# Changing a nanobody against a bacterial nucleoside 2-deoxyribosyltransferase

The target is a bacterial nucleoside 2-deoxyribosyltransferase, an enzyme that transfers deoxyribose between nucleobases.

Target sequence: MEDKGTPKVYLAVPIVNYYDSEITSLLGKILTDLGFEISSPWVLSGKDVGKTPEEIFFRDINAVKDSDILLAEISKPSHGVGMEVMQAYVSKKRIILVAREDSNISFLVRGIPGAILVEYSDYVDLEGKLRKILKEMTLL

Starting nanobody (VHH): QVQLQESGGGLVQAGGSLRLSCAVSGITFSEVLFYWYRQAPGKQRELVAIILRKGIASYADSAKGRFTISRDNTKNTVYLQMDNLKPEDTAVYYCNAYYRLSEYWGQGTQVTVSS

Structure prediction before any mutation:
């Protein structure tokens, strides 16, 4: 990673059919603690008031393209998360996927070349595993 | 202005108990997750416990079975009940919250466990 600015992470979480504000807040905290800029801050509020679907599409996809890393919570399926993950792959971004250990994860998602999958048993376990991975990335 | 203020630390013999408190103001308390961290001399700060909005808790292995995190939404206060304390629990304990893209920390309270 040769970015001399603040490294950017696109935080991808389900919003439409499922929104877990607690896991989203934990992920946001970890990123903030480690000095990352979150390129998708609207996920922390869980709302997109006053935006058309076209505005959301371009905002989200352009924010993925502008990030250095995509961090996705994939414990529950989401169309938007899947699209954002695929855009990160096509754009050659680093991909970290986090999921609860008991999640039923698509083989297509598991097959993404170069993506790091972090399975976690609880929030403290996630925090420890994710901090280690993110710190290793910033050392490069 | 967001404030987190810890209290309840002190000196205790091994096997004893302490209850830490974290008084919180300046945020919408019921909407926020709270964290307890600790830092022993010469060590990195480590996460001890997390409490969710609905009161469900998650603990580090070193704390499981001995520590209980809780919250009181009427008093805007987070607690850490620490039982069966060991010398290795000696540290400064910090209350922490993440709110509106920013972190907030208390100043910490010292817990010292003598053998």
């Amino acid at each position: 990673m040769e970015d001399k600015g603040t490294p950017k992470v696109y935080l991808a979480v389900p919003i439409v059919n499922y929104y877990d504000s607690e896991i989203t807040s934990l992920l946001g905290k970890i990123l903030t603690d480690l000095g990352f800029e979150i390129s998708s801050p609207w996920v922390l509020s869980g709302k997109d008031v006053g935006k058309t679907p076209e505005e959301i599409f371009f905002r989200d996809i352009n924010a993925v393209k502008d990030s250095d890393i995509l961090l996705a919570e994939i414990s529950k399926p989401s169309h938007g998360v899947g699209m954002e993950v695929m855009q990160a792959y096509v754009s050659k971004k680093r991909i970290i996927l986090v999921a609860r250990e008991d999640s039923n994860i698509s083989f297509l998602v598991r097959g993404i070349p170069g993506a790091i999958l972090v399975e976690y048993s609880d929030y403290v376990d996630l925090e420890g595993k994710l901090r280690k991975i993110l710190k290793e990335m910033t050392l490069l | 202005q967001v404030q987190l203020q810890e209290s309840g630390g002190g000196l205790v013999q091994a096997g004893g108990s302490l209850r830490l408190s974290c008084a919180v103001s300046g945020i919408t308390f019921s909407e926020v997750l709270f964290y307890w961290y600790r830092q022993a001399p010469g060590k990195q700060r480590e996460l001890v416990a997390i409490i969710l909005r609905k009161g469900i808790a998650s603990y580090a292995d070193s704390a499981k079975g001995r520590f209980t995190i809780s919250r009181d939404n009427t008093k805007n206060t987070v607690y850490l009940q620490m039982d069966n304390l060991k010398p290795e629990d000696t540290a400064v304990y910090y209350c922490n919250a993440y709110y509106r893209l920013s972190e907030y920390w208390g100043q910490g309270t010292q817990v010292t466990v003598s053998s």

The site is mostly helical. One helical stretch of the target presents E22, S25, L26, G28, K29, T32 and D33, and another presents Y123, V124 and E127, next to the loop residue D122. Numbering runs sequentially along each chain and does not follow an antibody convention.

Each trial makes one change to the incumbent, the best design so far. All structures and binding effects here are computed estimates that experiments would have to confirm.

## Trial 1: E103I

E103I, in CDR3, gives a far better predicted binder, which becomes the incumbent. The glutamate forms a salt bridge with target K29, but also lies close to the negatively charged D33. Isoleucine gives up the salt bridge and rests against target K29, T32 and D33. Relief from charge repulsion, together with broader packing, probably outweighs the lost ion pair.

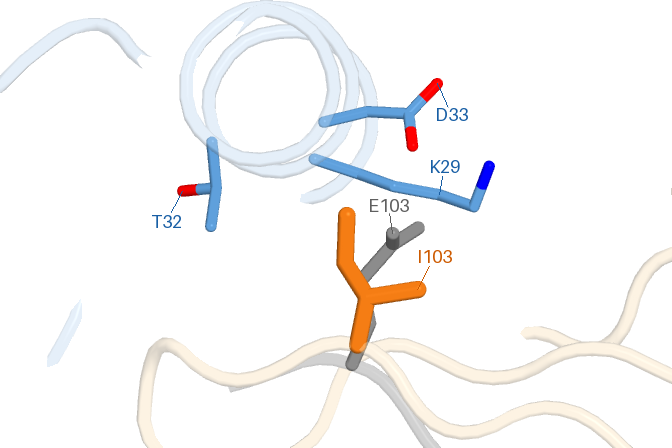
E103I with target K29, T32 and D33, showing the old side chain in gray, the new one in orange and target residues in blue. In every panel, a dashed line is a polar contact in that particular model; only those that persist from model to model count as bonds in the text.

## Trial 2: Y35D

With Y35D in CDR1, the modelled interaction gets much weaker, and the incumbent stays. The tyrosine lies against target L26 and K29, whereas the aspartate variant cannot be placed reliably on the target. Aspartate might seem a natural partner for lysine, but much of a lysine side chain is hydrocarbon. Together with leucine, it offers a surface that likely suits a ring better than a charge.

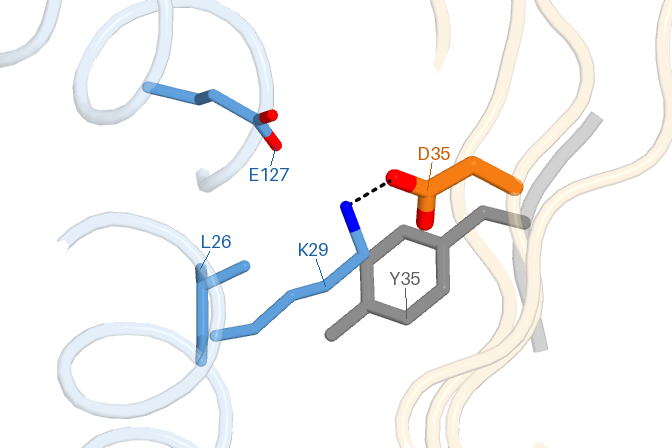
Y35D with target L26, K29 and E127.

## Trial 3: R53P

The predicted effect of R53P, in CDR2, is neutral, so the change is not kept. Arginine forms a salt bridge with target E22 and hydrogen-bonds to the backbone of S21, while its own backbone bonds to E22. Proline retains only packing against E22. Elsewhere, binder L33 gains contact with target L26 and K29, and the hydrogen bond to target E127 passes from binder Y37 to Y35. These adjustments may offset the losses.

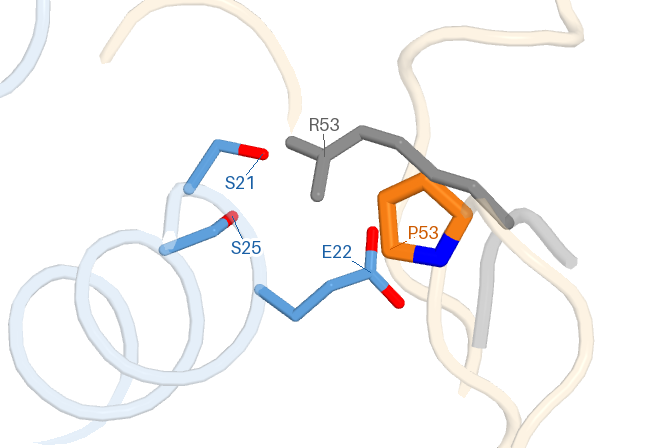
R53P with target S21, E22 and S25.

## Trial 4: L33Q

L33Q, in CDR1, leaves the modelled interaction about as strong as before, and the incumbent keeps its leucine. Both side chains lie against target E22. Glutamine adds hydrogen bonds to that residue's side chain and backbone, and binder R53 gains a bond to target S25. Polar groups must give up bonds to water in order to pair, which may explain why the additions bring no net benefit.

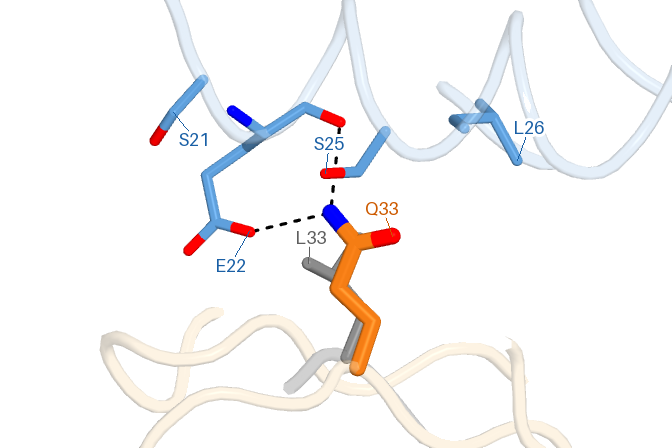
L33Q with target S21, E22, S25 and L26.

## Trial 5: S58A

S58A, in CDR2, makes a far poorer predicted binder and is set aside. Serine hydrogen-bonds to the backbone of target V124, while alanine merely touches that residue. Since the change removes only a hydroxyl, the result suggests that this well-placed polar group matters a great deal.

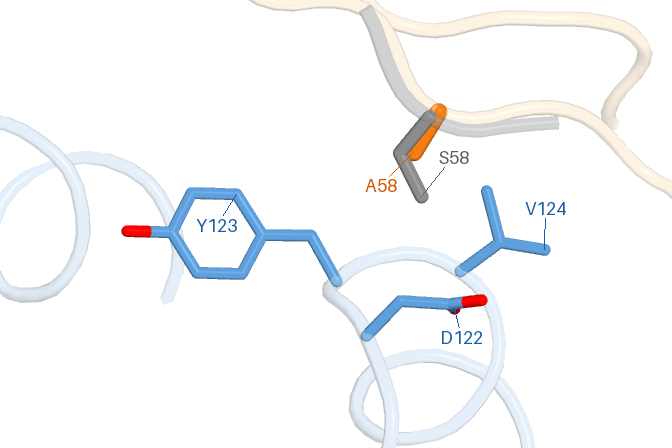
S58A with target D122, Y123 and V124.

## Trial 6: L52S

The modelled interface improves with L52S, in CDR2, which joins E103I in the incumbent. Leucine sits against target E22 and Y123, but the smaller serine only grazes them. Meanwhile, binder L33 reaches target Y123, and binder S58 settles against target D122 and V124.

There are losses too: the hydrogen bonds from binder Y37 to target E127 and from binder R53 to the target S21 backbone, and the salt bridge from binder K64 to target D122. The contacts do not clearly explain the gain, though removing bulk may let nearby residues fit more closely.

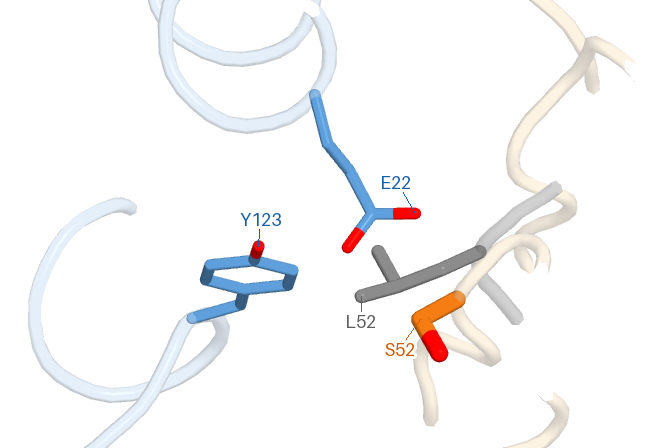
L52S with target E22 and Y123.

## Trial 7: N96Y

N96Y, in CDR3, has a strongly negative predicted effect and is dropped. Asparagine hydrogen-bonds to target K29; tyrosine instead leans on K29 and bonds to D33. Binder Y98 gains a hydrogen bond to the target G28 backbone but loses its packing with S25, and binder I103 no longer rests on target K29. The larger side chain seems to disturb the arrangement around this lysine.

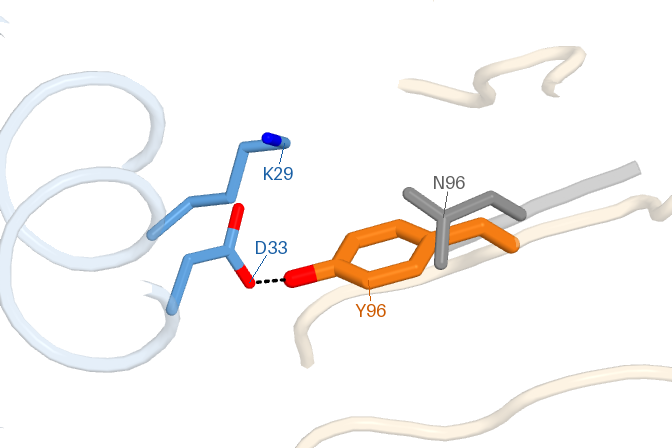
N96Y with target K29 and D33.

## Trial 8: Y35D

When Y35D is tried on the incumbent that now carries L52S, the modelled interface deteriorates sharply, so tyrosine stays. The ring's contacts with target L26 and K29 are again removed, and no dependable binding geometry emerges. The change in CDR2 apparently does nothing to relieve the need for this CDR1 packing.

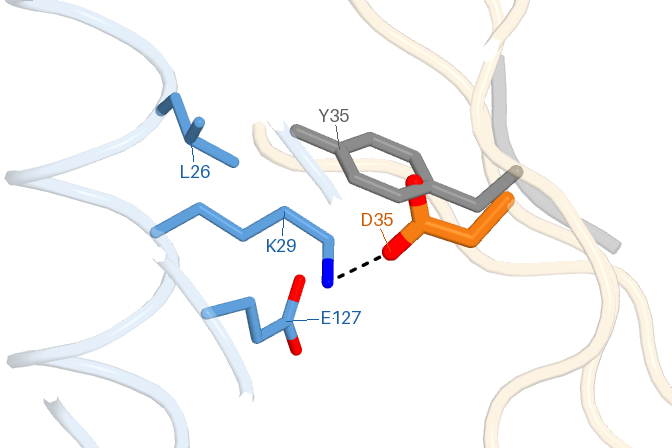
Y35D with target L26, K29 and E127.

## Trial 9: L101M

L101M, in CDR3, yields a comparable predicted binder and is not carried forward. Leucine contacts target L44, and the longer, more flexible methionine reaches P41 as well. Binder Y98 also picks up a hydrogen bond to the target G28 backbone. Either hydrophobic side chain appears adequate here, with no evident reward for the extra reach.

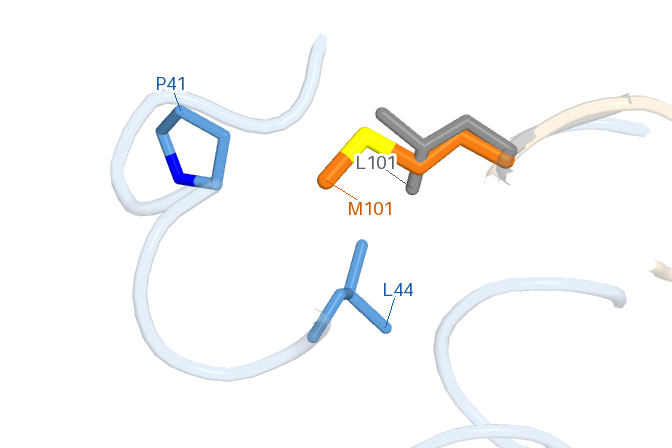
L101M with target P41 and L44.

## Trial 10: S58F

The modelled interaction gets far weaker with S58F in CDR2, and the incumbent is unchanged. Serine now nestles against target D122 and V124, hydrogen-bonding to D122 and to the V124 backbone. Phenylalanine contacts target D122 and Y123, but its side chain can make neither bond. Both a small and a large nonpolar replacement fare badly, which points to the missing hydroxyl as the shared cause.

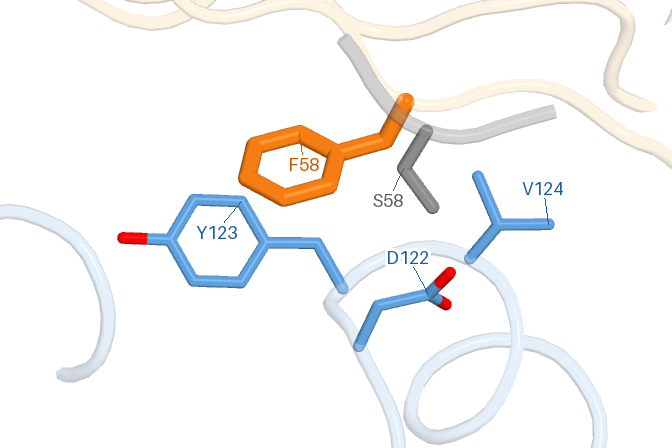
S58F with target D122, Y123 and V124.

## Trial 11: N96R

N96R, in CDR3, produces a much poorer predicted binder and is discarded. It removes the asparagine that hydrogen-bonds to target K29, and the variant's placement is too uncertain to read new contacts. Repulsion between arginine and lysine could contribute. However, uncharged tyrosine also does badly here, so excess size and loss of the hydrogen bond are the likelier common explanation.

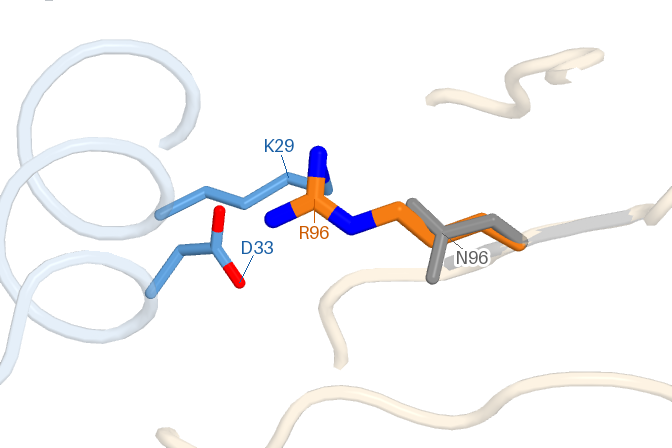
N96R laid onto the earlier design's pose, with target K29 and D33.

## Trial 12: Y35E

For Y35E, in CDR1, the predicted effect is heavily negative, and the incumbent stands. Glutamate reaches farther than aspartate, yet this variant also finds no convincing position on the target. Extra length on an acidic side chain seems no substitute for the tyrosine's broad contact with target L26 and K29.

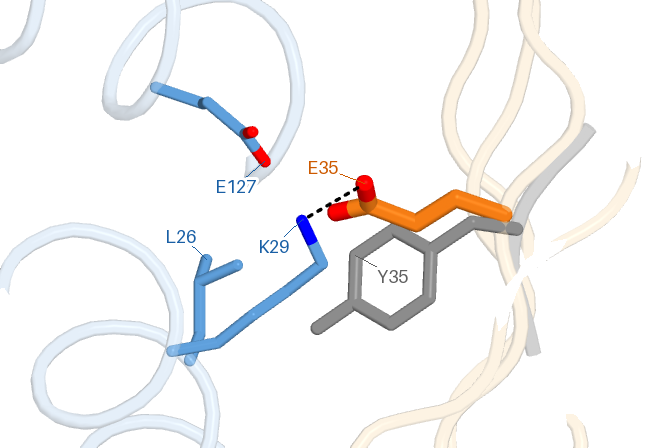
Y35E with target L26, K29 and E127.

## Trial 13: R53P

R53P is now tried next to S52 in CDR2, and the modelled interaction gets stronger. It joins E103I and L52S in the incumbent. Proline again gives up arginine's salt bridge and hydrogen bonds, keeping only packing against target E22. This time its neighbours step in: binder S52 contacts and hydrogen-bonds to E22, and the backbone of binder K54 bonds to it too.

The same change is neutral in trial 3, and the only sequence difference is L52S, so the predicted benefit depends on that earlier change. Proline restricts the backbone and may hold the loop where serine can offer its hydroxyl, a group that leucine lacks.

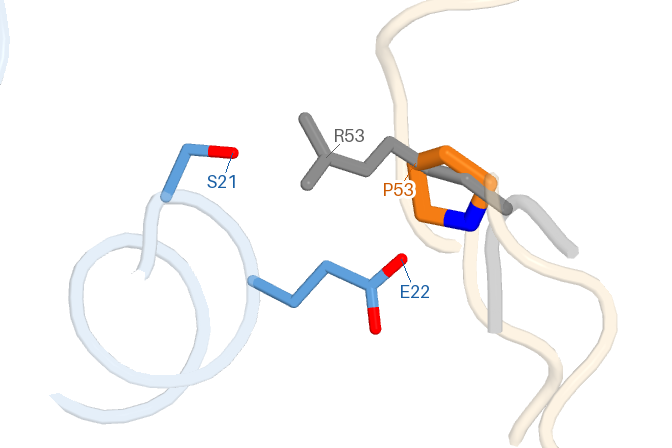
R53P with target S21 and E22.

## Trial 14: I56T

I56T, in CDR2, has essentially no predicted effect and is not adopted. Isoleucine only brushes target E22 and Y123, and threonine makes no lasting contact with the target. There is probably little to lose at so peripheral a position.

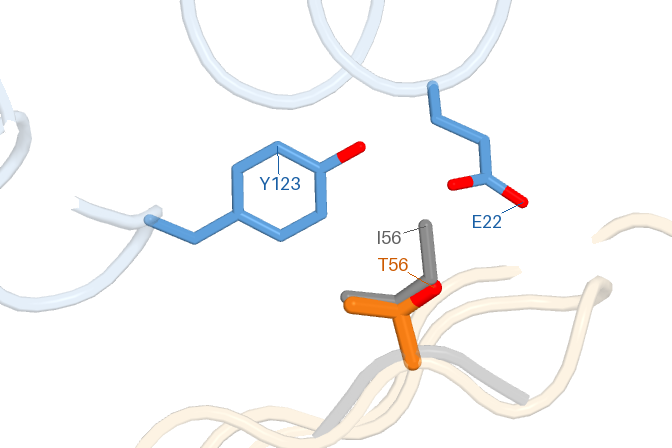
I56T with target E22 and Y123.

## Trial 15: Y98F

With Y98F in CDR3, the modelled interaction holds steady, and the incumbent retains tyrosine. Phenylalanine loses the hydrogen bonds to target T32 and the G28 backbone, but its ring still covers G28, K29 and T32. The ring therefore appears to do most of the work, in contrast to binder S58, where removing a hydroxyl is costly.

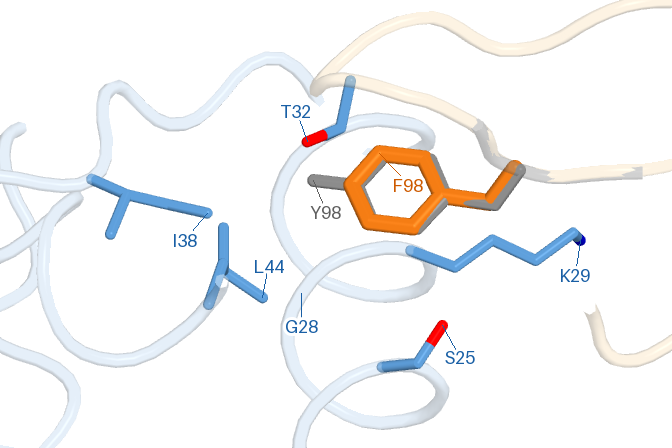
Y98F with target S25, G28, K29, T32, I38 and L44.

## Trial 16: Y35R

The modelled interface deteriorates greatly with Y35R in CDR1, and the change is rejected. The tyrosine's packing against target L26 and K29 is removed, and no trustworthy complex is predicted. Since positive and negative replacements both fare badly, the likely problem is trading an uncharged ring for a charged group of either sign.

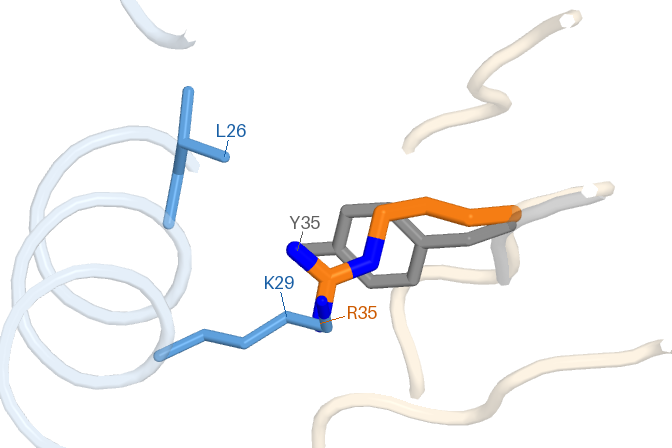
Y35R laid onto the earlier design's pose, with target L26 and K29.

## The resulting design

The best design overall carries E103I, L52S and R53P. It is a far better predicted binder than the starting nanobody, and its interface is modelled with confidence.

Final sequence: QVQLQESGGGLVQAGGSLRLSCAVSGITFSEVLFYWYRQAPGKQRELVAIISPKGIASYADSAKGRFTISRDNTKNTVYLQMDNLKPEDTAVYYCNAYYRLSIYWGQGTQVTVSS

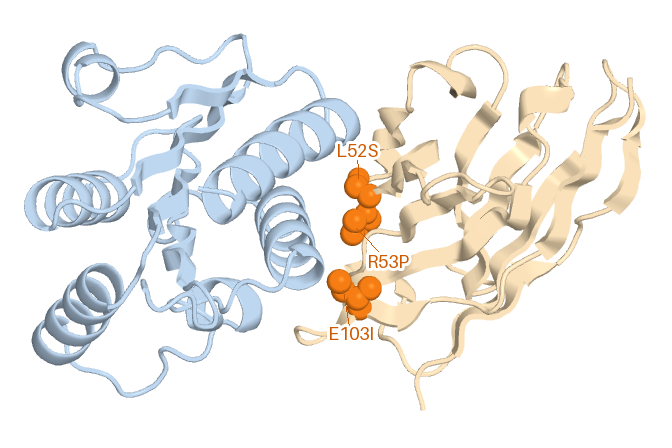
The whole final complex, with the target in pale blue, the binder in pale orange and the side chains that differ from the start as orange spheres.

## What this target wants from a binder

Around target K29, the predictions favor uncharged packing supported by well-placed hydrogen bonds. On the binder, that means tyrosine at 35, a compact asparagine at 96, an aromatic ring at 98 and isoleucine at 103, near target D33. At target D122 to V124, they favor a small hydroxyl side chain at binder position 58. At target E22, they favor binder S52 and P53 together, assisted by the K54 backbone.

Binder Y37 hydrogen-bonds to target K29, and binder L47 and I50 pack around target V124, although no trial tests these positions. Binder positions 33, 56 and 101 tolerate the replacements tried.

The predictions argue against a charge at binder position 35, a bulky residue at 96, a nonpolar one at 58 and glutamate at 103, even though that glutamate offers a salt bridge.